Designing a minibinder against a bacterial DUF86 domain-containing protein

The target is a bacterial DUF86 domain-containing protein.

Target sequence: MSQDILGDQQRHLAQLLEAIQRCAWFLQQSRNKVTWPMDGEWLADHKKDVALFETLAAINERFAKLQDSLASAMRHSALLAGEPTDSFLKVLALFEKQRVIDDISDWQRCRAIRNIAAHDYATHYAQIAEHFNLLNELADMLLLTSQRLVNWSAEQLQILPASQDFSTEFDSIFI

Starting binder sequence: SFKEIMKAIKAARRFVERGGIPSLRELFELFSLIDNASLTKKERYKLLEELDEVQDLNAAQLKIDAANGISPAERAAQQ

Modelled complex:
């Protein structure tokens, strides 16, 4: 019994949506461990706090993974909707028009901050704190986009996350 | 204006092409210029596309540096 290619693409989107819910929830849990905004002098005073720096590393990792998973899910959603996917800007423009993304400029800011994340390991604590404060502000945009994409996929494509394992936790971010 | 913002983005592109690493603040200033300008949607998307290319070039350089054991702080200090 051969599977059709459409069914495989639908299952892949469902898997991406489940991964998005899980990643978004863990990102939020890590963010909740930090008092925002972070002061650079305070961070320098806590430079040997292992648990704090493990939390900051998790925030970086989850932010980057969430944006990557969202990008993949939006491209697959556009493909399944019969929309152009030959450039990612066209995918972003579609989801800005659909109000899944409020502003493409903020999406591109997320790209900029994750591309420079390697600065996290410099001992210039004022710059590290500024970086994480900007990332934390942009994390709200990624979380809202996650919620809207999950809703959009359910409504427009009738595709739900592959499991509901993290759906309650994901929904709790927005209450 | 569209022309002035494009000139600024092209300058950032040349900086990266010469091995420079734009600061996060410098990149965010370019985004603010786009956000605050009176632009058609076509003009806005063109500027965002051009700036995205600068970010792609920057990411590629940072990836090469990481493979060679060079941190962004070390690269920035060499500028």
């Amino acid at each position: 019994m051969s599977q059709d290619i459409l069914g495989d693409q639908q299952r892949h989107l469902a898997q991406l949506l489940e991964a998005i819910q899980r990643c978004a929830w863990f990102l939020q849990q890590s963010r909740n461990k930090v008092t925002w905004p972070m002061d650079g002098e305070w961070l320098a005073d806590h430079k040997k706090d292992v648990a704090l720096f493990e939390t900051l590393a998790a925030i970086n990792e989850r932010f980057a993974k969430l944006q990557d998973s969202l990008a993949s899910a939006m491209r697959h959603s556009a493909l399944l909707a019969g929309e152009p996917t030959d450039s990612f800007l066209k995918v972003l423009a579609l989801f800005e028009k659909q109000r899944v993304i409020d502003d493409i400029s903020d999406w591109q800011r997320c790209r900029a901050i994750r591309n420079i994340a390697a600065h996290d390991y410099a001992t210039h604590y004022a710059q590290i704190a500024e970086h994480f404060n900007l990332l934390n502000e942009l994390a709200d945009m990624l979380l809202l986009t996650s919620q809207r994409l999950v809703n959009w996929s359910a409504e427009q494509l009738q595709i739900l996350p592959a499991s509901q394992d993290f759906s309650t936790e994901f929904d709790s971010i927005f209450i | 204006s569209f022309k002035e913002i494009m000139k600024a983005i092209k300058a950032a592109r040349r900086f990266v092409e010469r091995g420079g690493i734009p600061s996060l603040r410098e990149l965010f200033e370019l985004f603010s210029l786009i956000d605050n300008a009176s632009l058609t949607k076509k003009e806005r998307y063109k500027l965002l596309e051009e700036l995205d290319e600068v970010q792609d070039l920057n990411a590629a350089q940072l990836k090469i540096d990481a493979a060679n054991g060079i941190s962004p702080a070390e690269r920035a200090a060499q500028q």

All structures and binding effects described here come from computation, and none has been measured experimentally.

The first mutant changes Glu49 to Lys in the starting binder, which is the initial template, and is predicted to bind more weakly. Both side chains, on binder helix 3, lie against target Leu89. Packing between binder Tyr45 and target Ile104 disappears while binder Phe28 gains target Ile113, so the contacts give no clear reason for the decline.

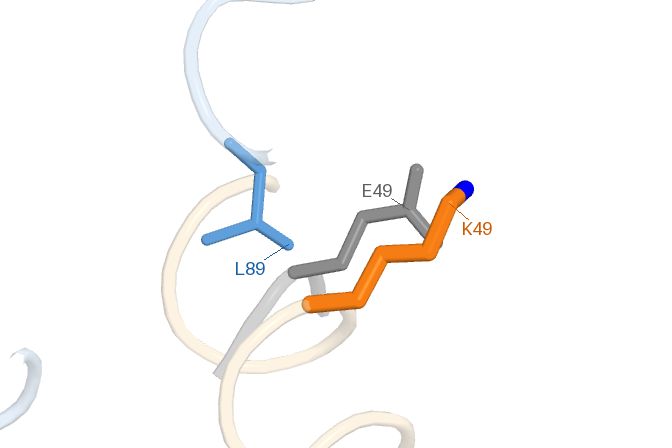
Glu49 to Lys beside target Leu89, with the old side chain in gray, the new one in orange and target residues in blue. Each close-up shows one of several predicted models, with close polar atoms joined by dashes; the text counts only contacts that most of the models share.

Combining Leu24 to Tyr, Arg44 to Tyr and Ala73 to Asn makes the modelled interaction much weaker. On helix 2, Tyr24 gives up target Ala112 while reaching Leu134 and hydrogen bonding to Glu130. Tyr44 replaces salt bridges to target Glu96 and Asp103 with a hydrogen bond to Asp103, and Asn73 only grazes the target. Losing a positive charge beside acidic residues may be costly, but the effects cannot be separated.

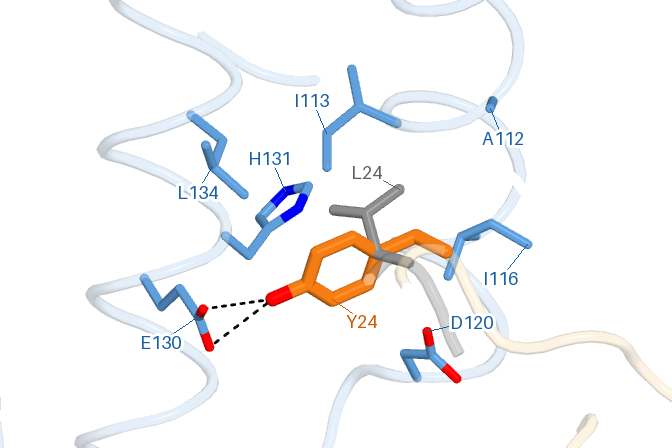
Leu24 to Tyr, with target residues including Ala112, Ile113, Ile116, Glu130 and Leu134.

Asp52 to Thr, on helix 3, is predicted to be neutral. Aspartate rests on target Gln108 and forms a salt bridge with Arg111, whereas threonine hydrogen bonds to Gln108. The new bond may compensate for the missing charge pair.

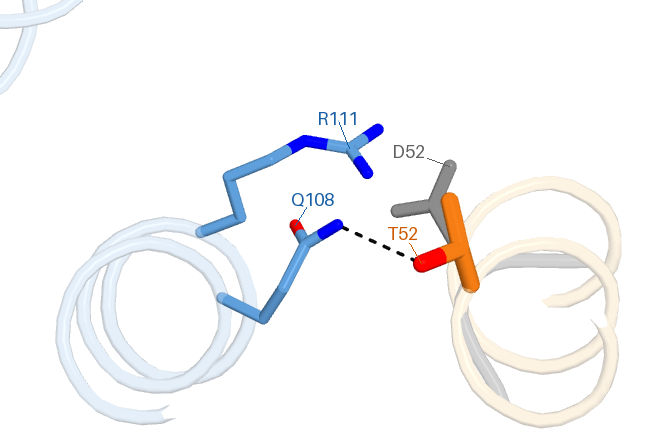
Asp52 to Thr, with target Gln108 and Arg111.

With Pro72 changed to Asp, the binder ranks lower. Neither residue, on helix 4, touches the target consistently, so direct contacts do not explain this. Proline's rigid ring may help hold the local backbone in shape.

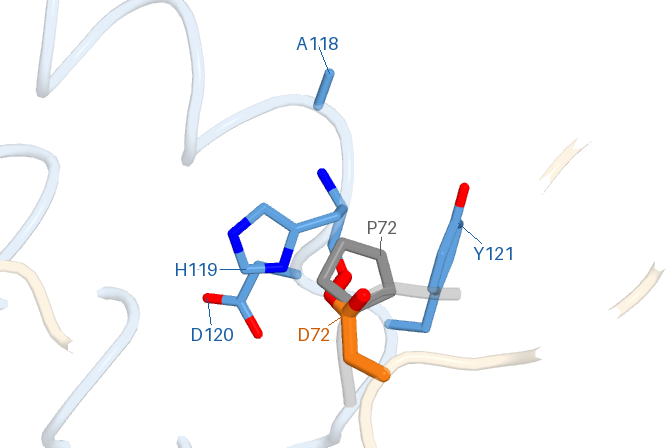
Pro72 to Asp, near target Ala118, His119, Asp120 and Tyr121.

Arg25 to Asp leaves the modelled interaction about the same. The salt bridge from this helix 2 position to target Glu130 is lost, and aspartate finds no lasting partner. That pairing therefore seems dispensable.

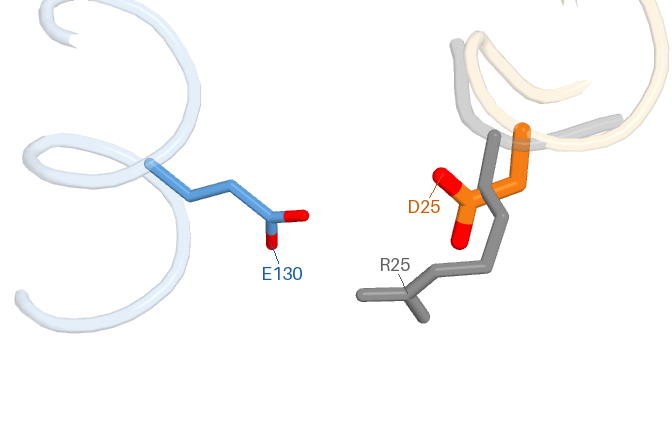
Arg25 to Asp, with target Glu130.

Changing Ile34 to Arg on helix 2 is also predicted to be neutral. Isoleucine only brushes target Ser105, and arginine brushes Ile104 as well. Elsewhere the binder gains packing on target Leu89 and Ala112 but loses polar links to Glu96, Asp103 and Ser105, changes that may cancel.

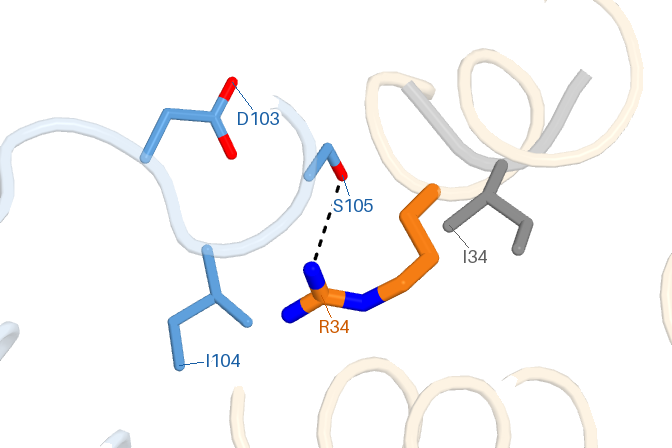
Ile34 to Arg, near target Asp103, Ile104 and Ser105.

The pair Leu24 to Met and Tyr45 to Phe is disfavored by the calculation. Met24 shifts from target Ala112 toward Leu134, as tyrosine did there. Phe45, on helix 3, lacks the hydroxyl that bonded to target Glu96, and it leaves Ala93 and Ile104 for Leu89. The hydroxyl may anchor the ring, though either mutation could be responsible.

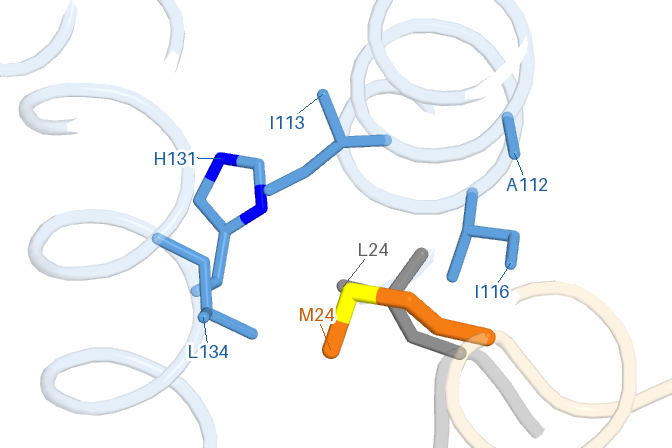
Leu24 to Met, with target Ala112, Ile113, Ile116, His131 and Leu134.

Leu24 to Ile, on its own, ranks level with the template. Isoleucine covers the same nonpolar patch of target Ala112, Ile113 and Ile116, which suggests that either branched side chain fits.

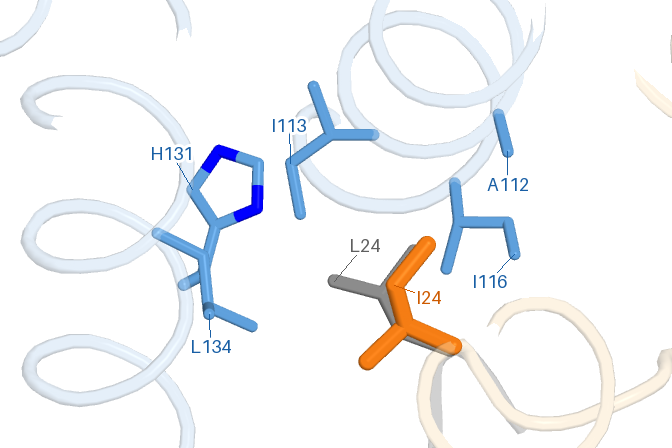
Leu24 to Ile, with target residues including Ala112, Ile113 and Ile116.

Gln55 to Asn, on helix 3, is predicted to bind more tightly. Glutamine hydrogen bonds to the target backbone at Gln108 and Ala112. The shorter asparagine stays against Ala112 but bonds to target Asn115, which binder Ala59 now also touches. Shortening the amide side chain may let this helix settle closer to Asn115. This mutant becomes the template.

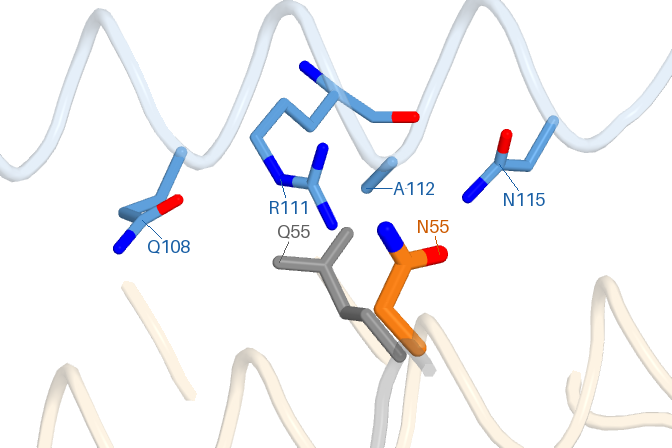
Gln55 to Asn, with target Gln108, Arg111, Ala112 and Asn115.

When Leu27 to Phe and Arg44 to Lys are added, the modelled interaction gets stronger. On helix 2, leucine hardly reaches the target, while the larger phenylalanine sits against target Ile116. Lys44 preserves the salt bridge to target Asp103, and binder Tyr45 picks up target Leu89. Fuller hydrophobic coverage is a plausible cause, but neither mutation is tested alone. Both are kept in the template.

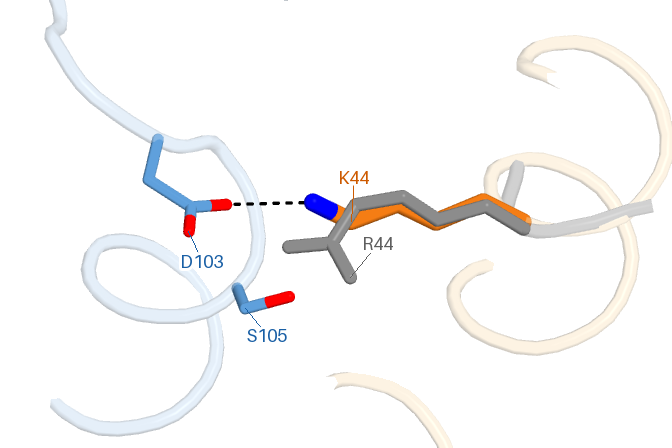
Arg44 to Lys, with target Asp103 and Ser105.

Asn55 to Met is predicted to be deleterious. In this template, asparagine hydrogen bonds to the backbone of target Arg111 and lies against Ala112 and Asn115. Methionine touches target Gln108, Arg111 and Ala112 without that bond, and both it and binder Ala59 are out of contact with Asn115. With glutamine also ranking below asparagine, the site appears to prefer a short polar side chain.

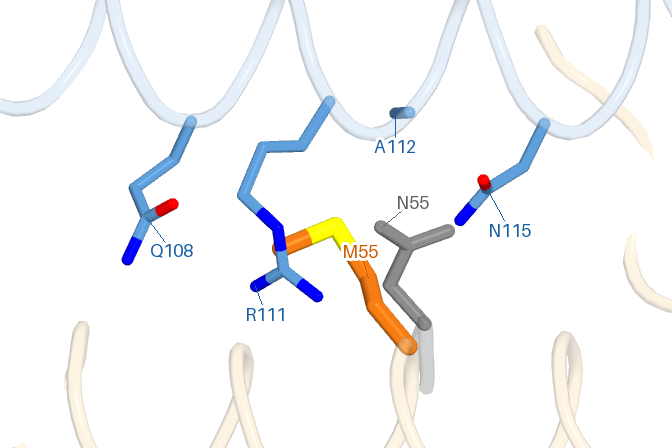
Asn55 to Met, with target Gln108, Arg111, Ala112 and Asn115.

A mutant carrying Asp35 to Val and Lys41 to Arg ranks lower. Valine, on helix 2, can form neither aspartate's hydrogen bond to target Ser105 nor its salt bridge to Arg109, although it removes a like charge near Asp103. Arg41, on helix 3, pairs with target Glu96 just as lysine does. Position 35 is thus the likelier cause, without being isolated.

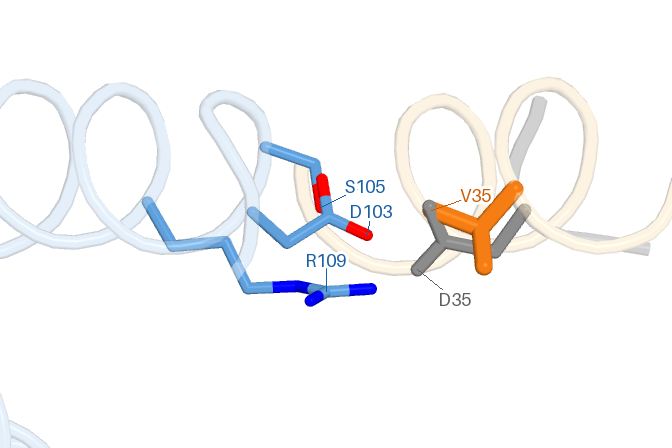
Asp35 to Val, with target Asp103, Ser105 and Arg109.

Together, Pro22 to Ile, Ser38 to Asn and Ala59 to Glu are predicted to be beneficial. Positions 22 and 38 lie in loops, where Ile22 newly skims target Ile116 and residue 38 remains without a regular partner. On helix 3, Glu59 adds a hydrogen bond to target Asn115, which alanine could only rest against. Binder Asn55 loses some contact, while Phe28 gains target Leu134. The new bond may contribute, but the credit belongs to the set, and all three mutations enter the template.

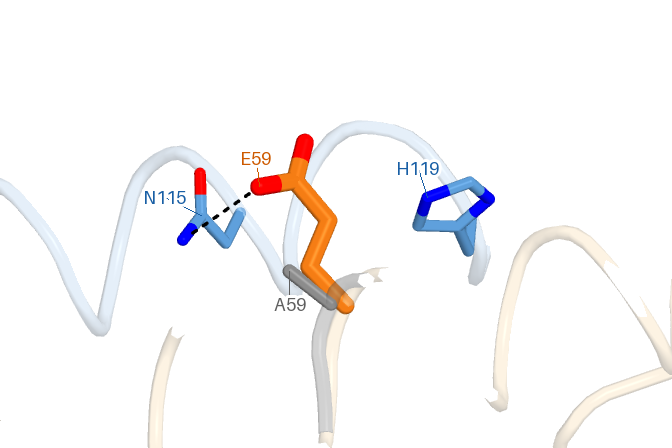
Ala59 to Glu, with target Asn115 and His119.

Ser32 to Asn with Ala73 to Glu produces essentially no change in predicted binding. Asn32, on helix 2, hydrogen bonds to target Arg109, which serine scarcely touches. Glu73, on helix 4, bonds to target His124, where alanine has no contact to speak of. Such bonds may barely repay the cost of displacing water, and the template stays as it is.

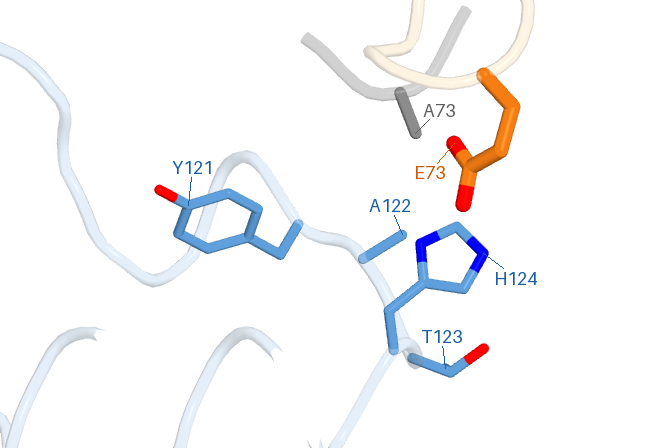
Ala73 to Glu, with target Tyr121, Ala122, Thr123 and His124.

Ile22 to Trp, Ser32 to Tyr and Asp52 to Glu are, as a group, strongly disfavored by the calculation. The new rings still only graze target Ile116 and Arg109, respectively, and Glu52 retains aspartate's contacts with Gln108 and Arg111. Elsewhere, binder Glu59 gains a salt bridge to target Arg111, but links to target Leu89, Glu130 and Leu134 are lost. The extra bulk may disturb the overall fit, though no single mutation can be blamed.

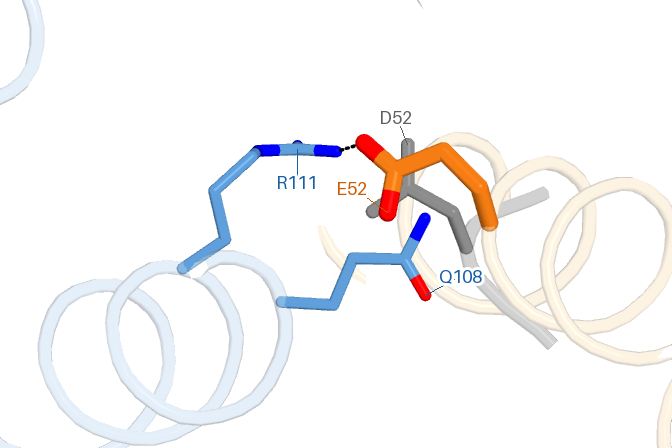
Asp52 to Glu, with target Gln108 and Arg111.

The combination of Asp35 to Glu, Glu49 to Lys and Asp56 to Leu is predicted to bind far more weakly. Glu35 keeps its bonds to target Ser105 and Arg109, but now approaches acidic Asp106 as well as Asp103. Leu56, on helix 3, forfeits the salt bridge to target Arg111. Lys49 stays on target Leu89 and was already disfavored alone in the starting binder. Repulsion and the lost charge pair probably add to that penalty.

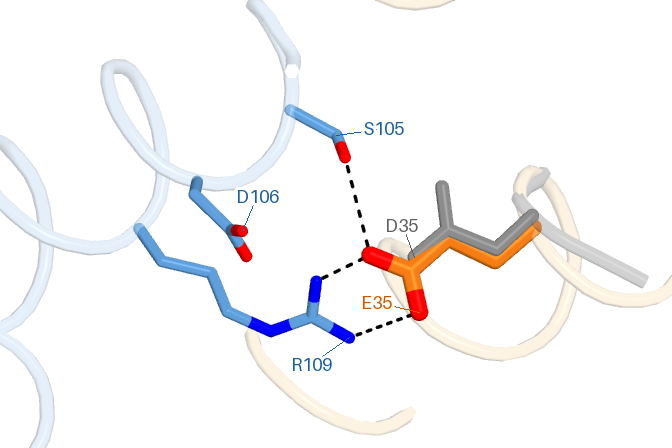
Asp35 to Glu, with target Ser105, Asp106 and Arg109.

The best design overall carries Pro22 to Ile, Leu27 to Phe, Ser38 to Asn, Arg44 to Lys, Gln55 to Asn and Ala59 to Glu. It ranks far higher than the starting binder, and its interface is predicted with confidence.

Final binder sequence: SFKEIMKAIKAARRFVERGGIISLREFFELFSLIDNANLTKKEKYKLLEELDEVNDLNEAQLKIDAANGISPAERAAQQ

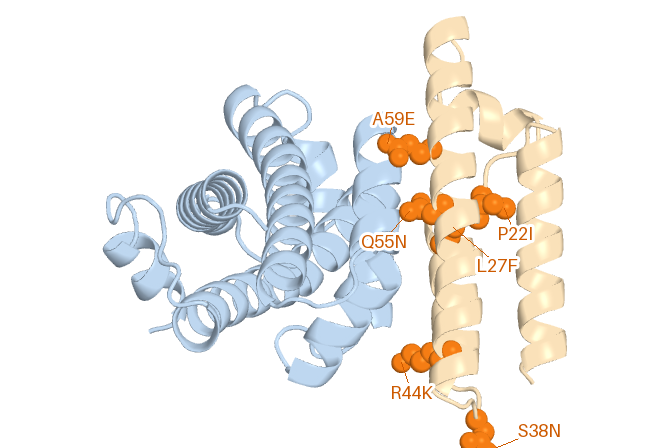
The final complex, with the target in pale blue, the binder in pale orange and side chains that differ from the start as orange spheres.

Against this target, the predictions favor a hydrophobic face on binder helix 2. Leucine or isoleucine at 24 covers target Ala112, Ile113 and Ile116, joined by Phe27. Binder Phe28 and Phe31, never varied, lie against target Arg109 and also Leu134 and Gln108, respectively. On helix 3, Leu48 meets target Ile104 and Ser105, while Tyr45 combines packing with a hydrogen bond to target Glu96.

Among polar positions, the clearest predicted preference is for a short amide at binder 55, which joins Glu59 in bonding to target Asn115. Evidence from combined mutations also supports aspartate at 35 facing target Ser105 and Arg109, a positive charge at 44 facing Asp103, and aspartate at 56 facing Arg111. The salt bridges from binder positions 25 and 52 each appear replaceable.

The calculation argues against lysine at binder 49, methionine at 55 and aspartate at 72. Less certainly, since they appear only in combinations, it disfavors tyrosine or methionine at 24, phenylalanine at 45, large aromatics at 22 and 32, and a longer acid at 35 that reaches toward target Asp106.